# Designing an antibody Fv against ribosomal protein uL29c

The target was large ribosomal subunit protein uL29c from Liagoraceae.

Target sequence: MTKTLSKEEIRAMDEEKIDEQILAIKKILFEFRMKQATKQSFKPHILKIYKRQLAQIMTIQHEKFQ

Starting Fv, numbered sequentially along each chain: VH: QVQLQQSGAELVRPGTSVKVSCKASGYTFTSYSMQWIKQRPGQGLEWIGVINPRRGRVDYNANFKGKATLTADKSSSIVYMQLSSLTSDDSAVYFCARYTRGLGSALDYWGQGTTLTVSS VL: DVVMTQTPLSLPVSLGDQASISCSSSQSLEDIFGNAELHWYLQKPGQSPKLLIYKESIRASGVPDRFSGSGSGTYFTLKISRVEAEDLGVYFCSQTFLRNKTFGGGTKLEIK

In silico complex, binder last:
Amino acid sequence: MTKTLSKEEIRAMDEEKIDEQILAIKKILFEFRMKQATKQSFKPHILKIYKRQLAQIMTIQHEKFQ
Amino acid sequence: QVQLQQSGAELVRPGTSVKVSCKASGYTFTSYSMQWIKQRPGQGLEWIGVINPRRGRVDYNANFKGKATLTADKSSSIVYMQLSSLTSDDSAVYFCARYTRGLGSALDYWGQGTTLTVSS
Amino acid sequence: DVVMTQTPLSLPVSLGDQASISCSSSQSLEDIFGNAELHWYLQKPGQSPKLLIYKESIRASGVPDRFSGSGSGTYFTLKISRVEAEDLGVYFCSQTFLRNKTFGGGTKLEIK
Repeated sequence: MTKTLSKEEIRAMDEEKIDEQILAIKKILFEFRMKQATKQSFKPHILKIYKRQLAQIMTIQHEKFQ
Repeated sequence: QVQLQQSGAELVRPGTSVKVSCKASGYTFTSYSMQWIKQRPGQGLEWIGVINPRRGRVDYNANFKGKATLTADKSSSIVYMQLSSLTSDDSAVYFCARYTRGLGSALDYWGQGTTLTVSS
Repeated sequence: DVVMTQTPLSLPVSLGDQASISCSSSQSLEDIFGNAELHWYLQKPGQSPKLLIYKESIRASGVPDRFSGSGSGTYFTLKISRVEAEDLGVYFCSQTFLRNKTFGGGTKLEIK
């Protein structure tokens, strides 16, 4: 089951944890591109959740650690 | 052979400052953050703060803001922790520990500890 | 801040016993992949802590398989299947999910 992080949780993370979350989400989005290119099934609502999470995390990273 | 070698025990007077060192070897110093941990006798472990030696970026536990100052010397691979305005509450063993990305930010290597005694 | 509550405070055992140490957190420690950012350390007398288990259940290098970790997002257990003399000391859980790292109060594993 995929957990989503609230803005409060993301803001409470340190720089290293935020970097780890960003990298992990980018890996999943890359795997989605691979599934799409090989016509494998995927769950589009889960992909949308990850894209939204990545955007939130990166915005908070920029605000906190620029 | 990752090794974190800390400076020796300190006996100091209240109101003074002390600077504890942690020399890193056996890995690329700028690739890992270093944390500092306080342990008083019979009490648990308390996080002081972290320094990223690549850019010198620091982050502190609010309880240690103004008490502890972390710096790093990249050329010698040494992290320093300065404790100011010492009181008996600062008497403890202090550890440096390496923060490893990919292990969930677990502390995989620890220094041997530096005992600080603040004697009035 | 996340409060980490460890039980028991002291755990007397005989060599060869099974031991179980519990740690609970005031909030979930799970990341977006369900990995708990919960770690276990052993501190032997006069020594610095040594990492045993990271991310709830993964044994650190060189840690015997008699050590196992499990849990949920707020409740975690370290088990030792057959206690040996080298296992005695104080065990700490730690969370690194949030910026302000916190530790449990410790559990002393000692001989009856």

Nothing was measured: all structures and effects on binding came from a model.

## The CDR3 loops and CDR-L1

The first mutant changed VL Phe97 to Leu in CDR-L3. The starting design had no reliable pose, so Phe97 had no assignable partners. Predicted binding was essentially unchanged. The placement remained uncertain, and the starting design stayed the parent, the design on which each mutant was built.

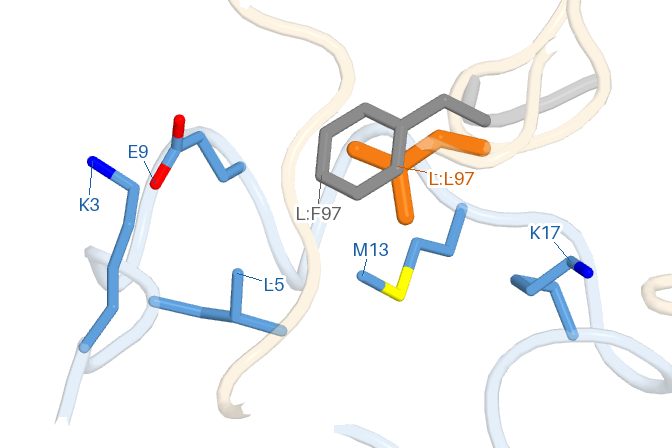
VL Phe97 to Leu, with the old side chain gray, the new one orange, and target residues including Leu5, Met13 and Lys17 blue. Throughout, dashed lines are the polar contacts of just the one model drawn; the description keeps to bonds found in a majority of the models.

VH Arg101 to His in CDR-H3 was paired with VL Ile32 to Val in CDR-L1, neither position having known contacts. The modelled interaction stayed about the same. No dependable pose emerged, and both mutations were dropped.

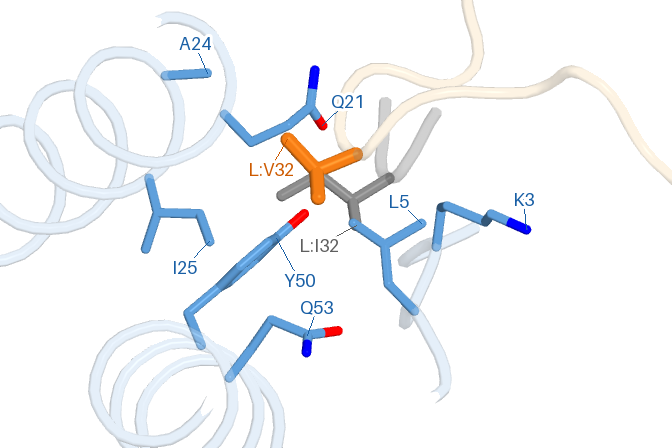
VL Ile32 to Val, with target Leu5, Ile25, Tyr50 and Gln53.

Next came VL Arg99 to Ser in CDR-L3, again without defined contacts beforehand. This mutant was a similar predicted binder and was not kept. Ser99 did hydrogen-bond to the backbone of target Ala12 and lay against Met13 and Asp14, but those contacts brought no clear advantage.

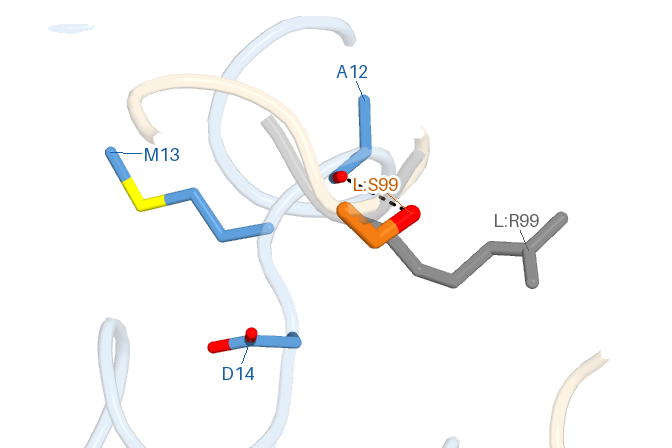
VL Arg99 to Ser, with target Ala12, Met13 and Asp14.

VH Gly104 to Pro in CDR-H3 came with VL Glu37 to Tyr in CDR-L1, both at positions still lacking established partners. The modelled interaction got much stronger, and this mutant became the parent. Tyr37 packed against target Lys17 and Glu20 and hydrogen-bonded to Glu20 and Gln21, while Pro104 made no lasting contact. Tyrosine may have relieved repulsion from Glu20, and proline may have stiffened its loop, but their contributions could not be separated.

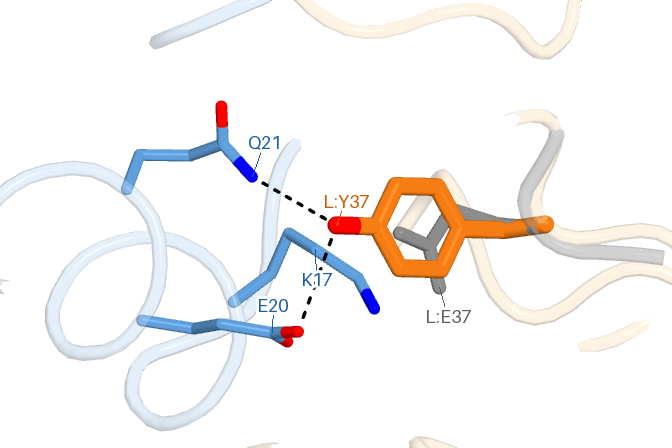
VL Glu37 to Tyr, with target Lys17, Glu20 and Gln21.

## Around target Leu5, Ala12 and Glu16

VL Ile32 to Lys replaced a side chain nestled among target Lys3, Thr4, Leu5, Ile25, Tyr50 and Gln53. The result was a poorer predicted binder. The pose shifted, and Lys32 formed a salt bridge with target Glu9 and a hydrogen bond to the Thr4 backbone, retaining only Leu5 as a packing partner. The new polar contacts apparently could not repay the lost nonpolar packing.

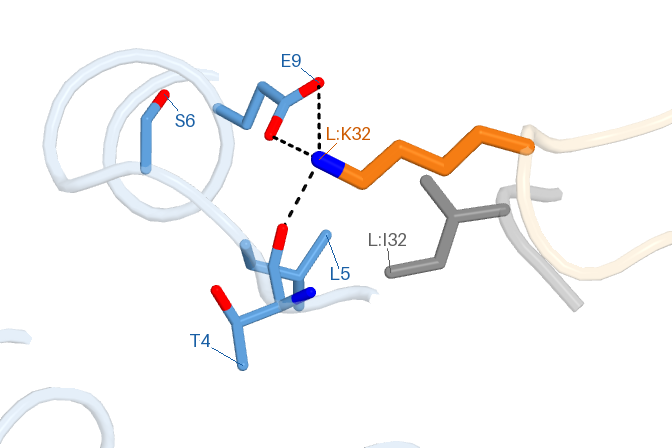
VL Ile32 to Lys, with the old binder laid onto the new pose, near target Thr4, Leu5 and Glu9.

The following mutant combined VH Tyr99 to Phe with VL Arg99 to Pro. In CDR-H3, Tyr99 had touched target Glu16 and hydrogen-bonded to Lys17; Arg99 had rested on Ala12 and Asp14, bonding backbone to backbone with Ala12. The modelled interaction got weaker. Both hydrogen bonds disappeared, consistent with phenylalanine lacking a hydroxyl and proline lacking a backbone NH. Either loss could have mattered.

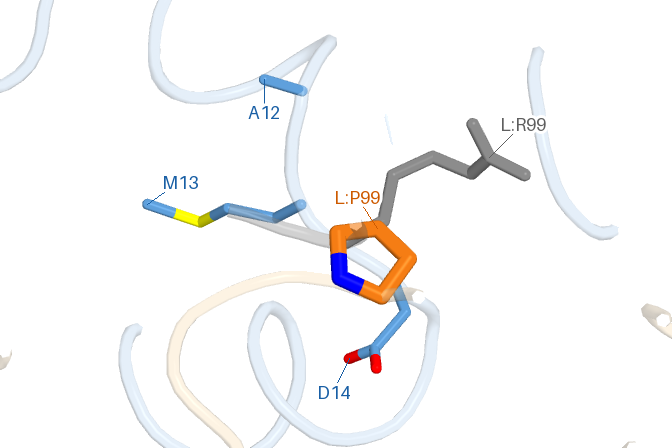
VL Arg99 to Pro, with target Ala12, Met13 and Asp14.

VH Ser33 to Glu and VH Arg101 to Lys were tried together. Ser33, in CDR-H1, had hydrogen-bonded to target Glu16, and Arg101 had lain across Asp19 and Glu20, with a salt bridge to Asp19. This was a poorer predicted binder than the parent. Glu33 put negative charge beside Glu16, and Lys101 moved onto Glu16, abandoning the salt bridge. Repulsion and lost pairing were both plausible causes.

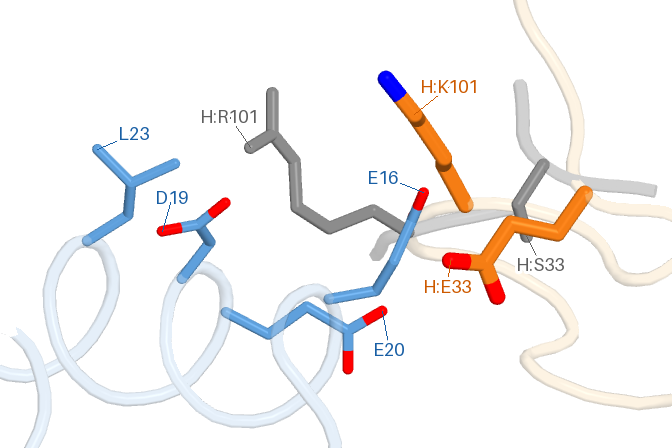
VH Ser33 to Glu and VH Arg101 to Lys, with target Glu16, Asp19 and Glu20.

VL Arg99 to Asn, on its own, revisited the contact with target Ala12 and Asp14. The modelled interaction got far weaker, and the pose became unreliable. Asparagine could in principle make the same backbone bond, so the side chain probably mattered too, perhaps through its reach or its charge near Asp14.

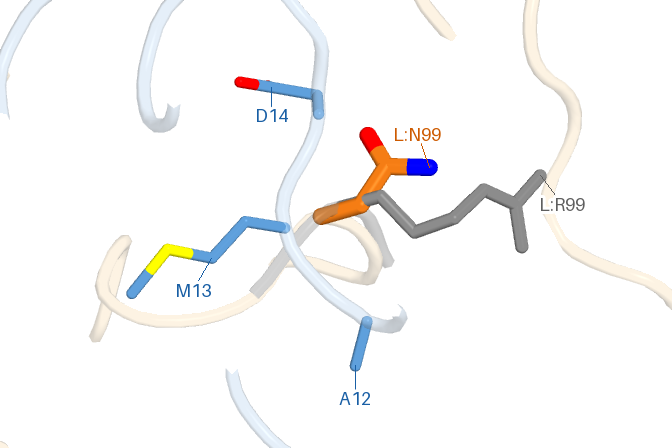
VL Arg99 to Asn, with target Ala12, Met13 and Asp14.

## The surroundings of target Lys17, and CDR-H2

VL Thr96 to Asn altered a CDR-L3 residue whose backbone had hydrogen-bonded to target Lys17. The mutant was a better predicted binder and took over as parent. Asn96 itself only grazed Lys17, so its own contacts did not explain the gain. Elsewhere, VH Tyr99 gained a hydrogen bond to target Glu20 and VL Leu98 reached Glu9, although VL Lys55 lost its salt bridge to Glu20 and VH Asp59 approached the like-charged Asp14. The benefit may have been indirect.

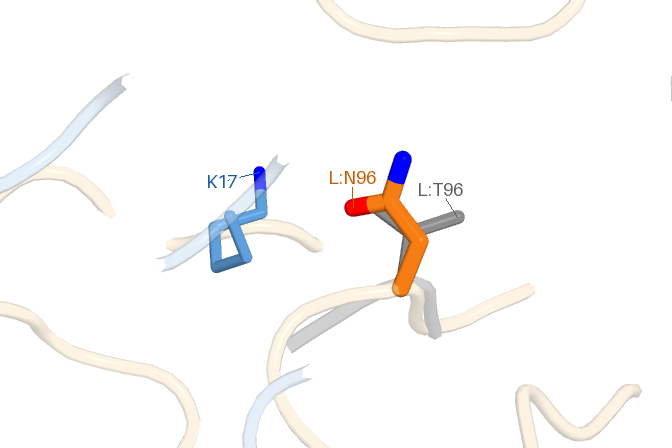
VL Thr96 to Asn, with target Lys17.

VL Tyr37 to Asp accompanied VL Lys101 to Pro. Tyr37 had contacted target Lys17 and Gln21, while Lys101, in CDR-L3, had formed a salt bridge with Asp14. A far poorer predicted binder resulted, with no trustworthy pose. Aspartate probably brought unwelcome charge near target Glu20, while proline removed the partner for Asp14 and may have distorted the loop.

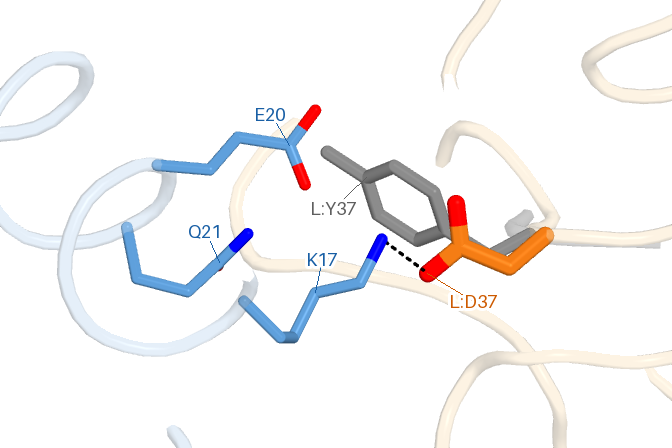
VL Tyr37 to Asp, with target Lys17, Glu20 and Gln21.

Another pair was VL Ile32 to Glu, in the patch around target Leu5, Ile25 and Tyr50, and VL Tyr37 to Leu, at the contact with Lys17 and Gln21. The modelled interaction got much weaker, and the Fv no longer docked consistently. Charge at position 32 may again have been costly, but leucine also could not supply the hydrogen bond of Tyr37.

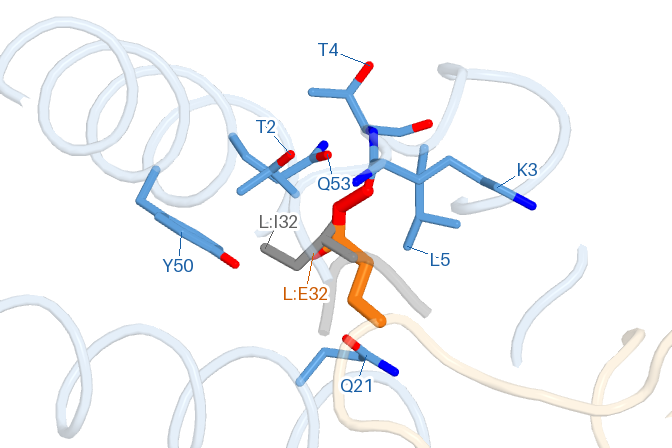
VL Ile32 to Glu, with target residues including Leu5, Tyr50 and Gln53.

VH Arg54 to Lys changed a CDR-H2 residue with no persistent target contact. Predicted binding held roughly level, and the parent was retained. Lys54 likewise stayed clear of the target, which probably explained the indifference, although the VH Gly102 backbone gained a hydrogen bond to target Glu20.

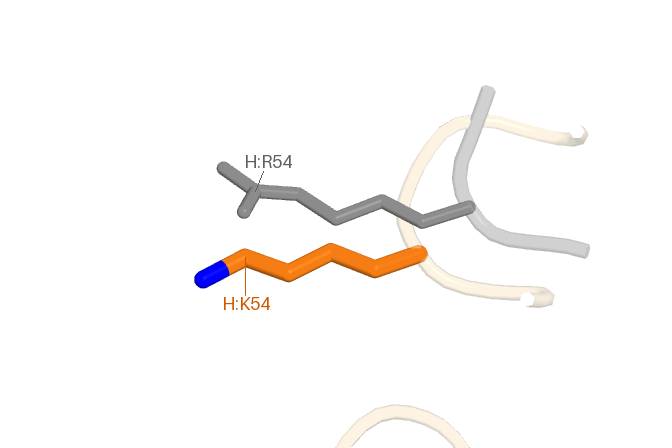
VH Arg54 to Lys, with no target residue close enough to be drawn.

## The nonpolar contacts of VL and their CDR-H3 neighbours

VL Phe33 to Leu was combined with VL Leu98 to Phe. Phe33 had sat against target Ala24, Ile25, Ile28 and Tyr50, and Leu98 against Glu9 and Ala12. The modelled interaction got stronger, and both mutations were carried forward. Leu33 kept its partners except Ile25, Phe98 kept the same ones, and VL Ile32 lost touch with target Lys3 and Leu5. A better fit of shape was possible, but the contacts did not show why the pair helped or which mutation was responsible.

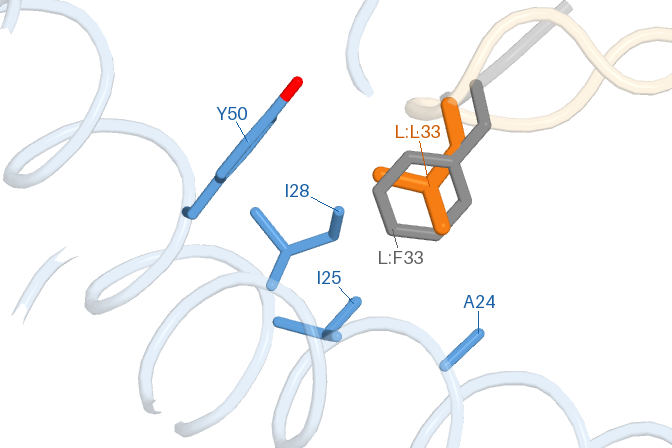
VL Phe33 to Leu, with target Ala24, Ile25, Ile28 and Tyr50.

VL Glu30 to Leu and VL Ile32 to Val followed. The Glu30 backbone had hydrogen-bonded to target Lys3, and Ile32 had packed against Thr2, Ile25, Tyr50 and Gln53. This mutant was a poorer predicted binder. Leu30 merely brushed Lys3 and Leu5, while Val32 packed against Leu5 and Ile25 and made backbone hydrogen bonds to Gln21 and Tyr50. CDR-L1 seemed to have settled less favorably, as VL Tyr37 lost its bond to target Gln21; VH Ser105 also released Lys17.

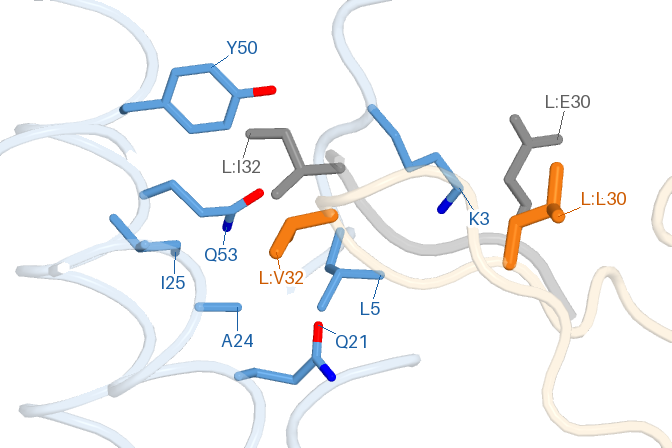
VL Glu30 to Leu and VL Ile32 to Val, with target Lys3, Leu5, Ile25 and Tyr50.

VL Gly34 to Val was tested alongside VL Phe97 to Leu. Gly34 had made no regular contact, whereas Phe97 had spanned target Leu5, Met13 and Lys17. The modelled interaction got weaker. Val34 touched Lys3, but Leu97 fell short of Leu5, and VL Tyr37 again lost its bond to Gln21. Reduced packing or a strained CDR-L1 could have been responsible. The same Phe97 mutation had looked neutral earlier, when there was no settled pose to disturb.

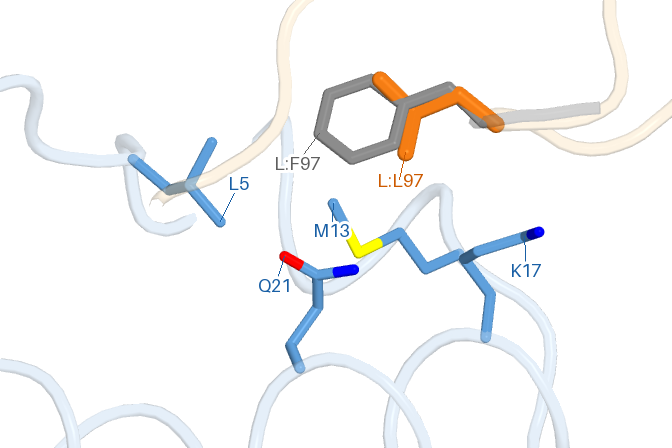
VL Phe97 to Leu, with target Leu5, Met13 and Lys17.

VH Tyr99 to Trp was joined by VL Phe98 to Lys. Tyr99 had touched target Glu16 and hydrogen-bonded to Lys17 and Glu20, and Phe98 had covered Glu9 and Ala12. The mutant was a much poorer predicted binder. Trp99 packed against Glu16 and Glu20 without those hydrogen bonds, while Lys98 still touched Ala12 and formed a salt bridge with Glu9. That bridge apparently could not offset losing the hydroxyl, the phenyl ring, or both.

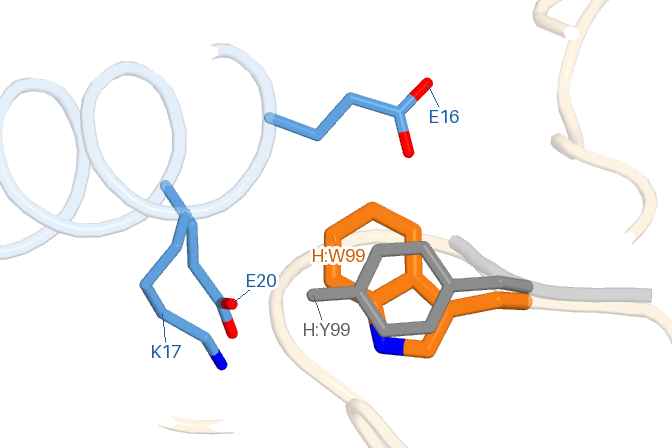
VH Tyr99 to Trp, with target Glu16, Lys17 and Glu20.

VH Arg101 to Ser and VL Phe97 to Gly shortened residues that had lain, respectively, on target Asp19, Glu20 and Leu23 and on Leu5, Met13 and Lys17. The modelled interaction got far weaker. Ser101 touched Glu16 and Glu20, and Gly97 scarcely reached the target. Hydrogen bonds from VH Tyr99 to Glu20 and VL Asp31 to Gln21 also vanished. Removing so much packing surface probably loosened the interface.

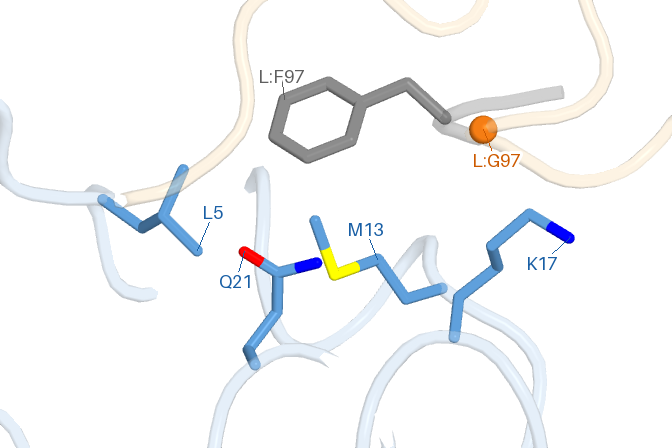
VL Phe97 to Gly, with target Leu5, Met13 and Lys17.

## What the target wants

The best design carried VH Gly104 to Pro, VL Phe33 to Leu, VL Glu37 to Tyr, VL Thr96 to Asn and VL Leu98 to Phe. It was a far better predicted binder than the start, with a moderately confident interface.

Final sequence: VH: QVQLQQSGAELVRPGTSVKVSCKASGYTFTSYSMQWIKQRPGQGLEWIGVINPRRGRVDYNANFKGKATLTADKSSSIVYMQLSSLTSDDSAVYFCARYTRGLPSALDYWGQGTTLTVSS VL: DVVMTQTPLSLPVSLGDQASISCSSSQSLEDILGNAYLHWYLQKPGQSPKLLIYKESIRASGVPDRFSGSGSGTYFTLKISRVEAEDLGVYFCSQNFFRNKTFGGGTKLEIK

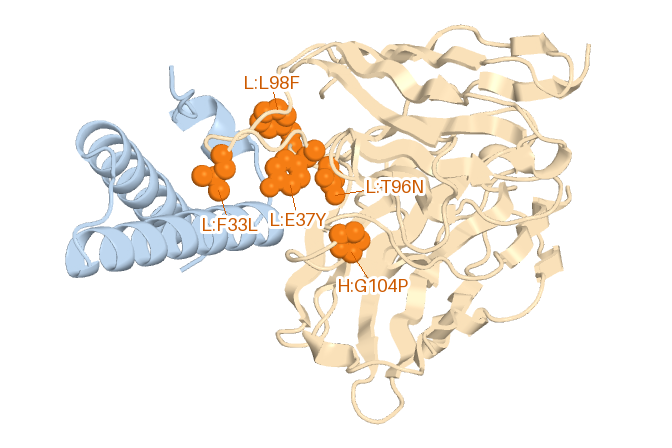
The final complex, with the target pale blue, the binder pale orange, and side chains that differ from the start as orange spheres.

The predictions favor nonpolar side chains at VL Ile32 and Leu33 for the target patch around Ile25, Ile28 and Tyr50. They also favor aromatic rings at VL Phe97, over target Leu5 and Met13, and at VL Phe98, over Glu9 and Ala12.

Along the target's polar helix, they favor tyrosines at VH 99 and VL 37, hydrogen-bonding to Lys17, Glu20 and Gln21, with a small VH Ser33 beside Glu16. Long basic side chains suit VH Arg101 near target Asp19, VL Arg99 at Ala12, and VL Lys101 opposite Asp14. VH Pro104 and VL Asn96 belong to the favored design despite little direct contact.

The predictions argue against charge at VL 32, acidic residues facing target Glu16 or Glu20, shrinking VL Phe97, and trading packing or hydrogen bonds for a new salt bridge. Much of this rests on paired mutations; the clearest single-mutation warnings were VL Ile32 to Lys and VL Arg99 to Asn.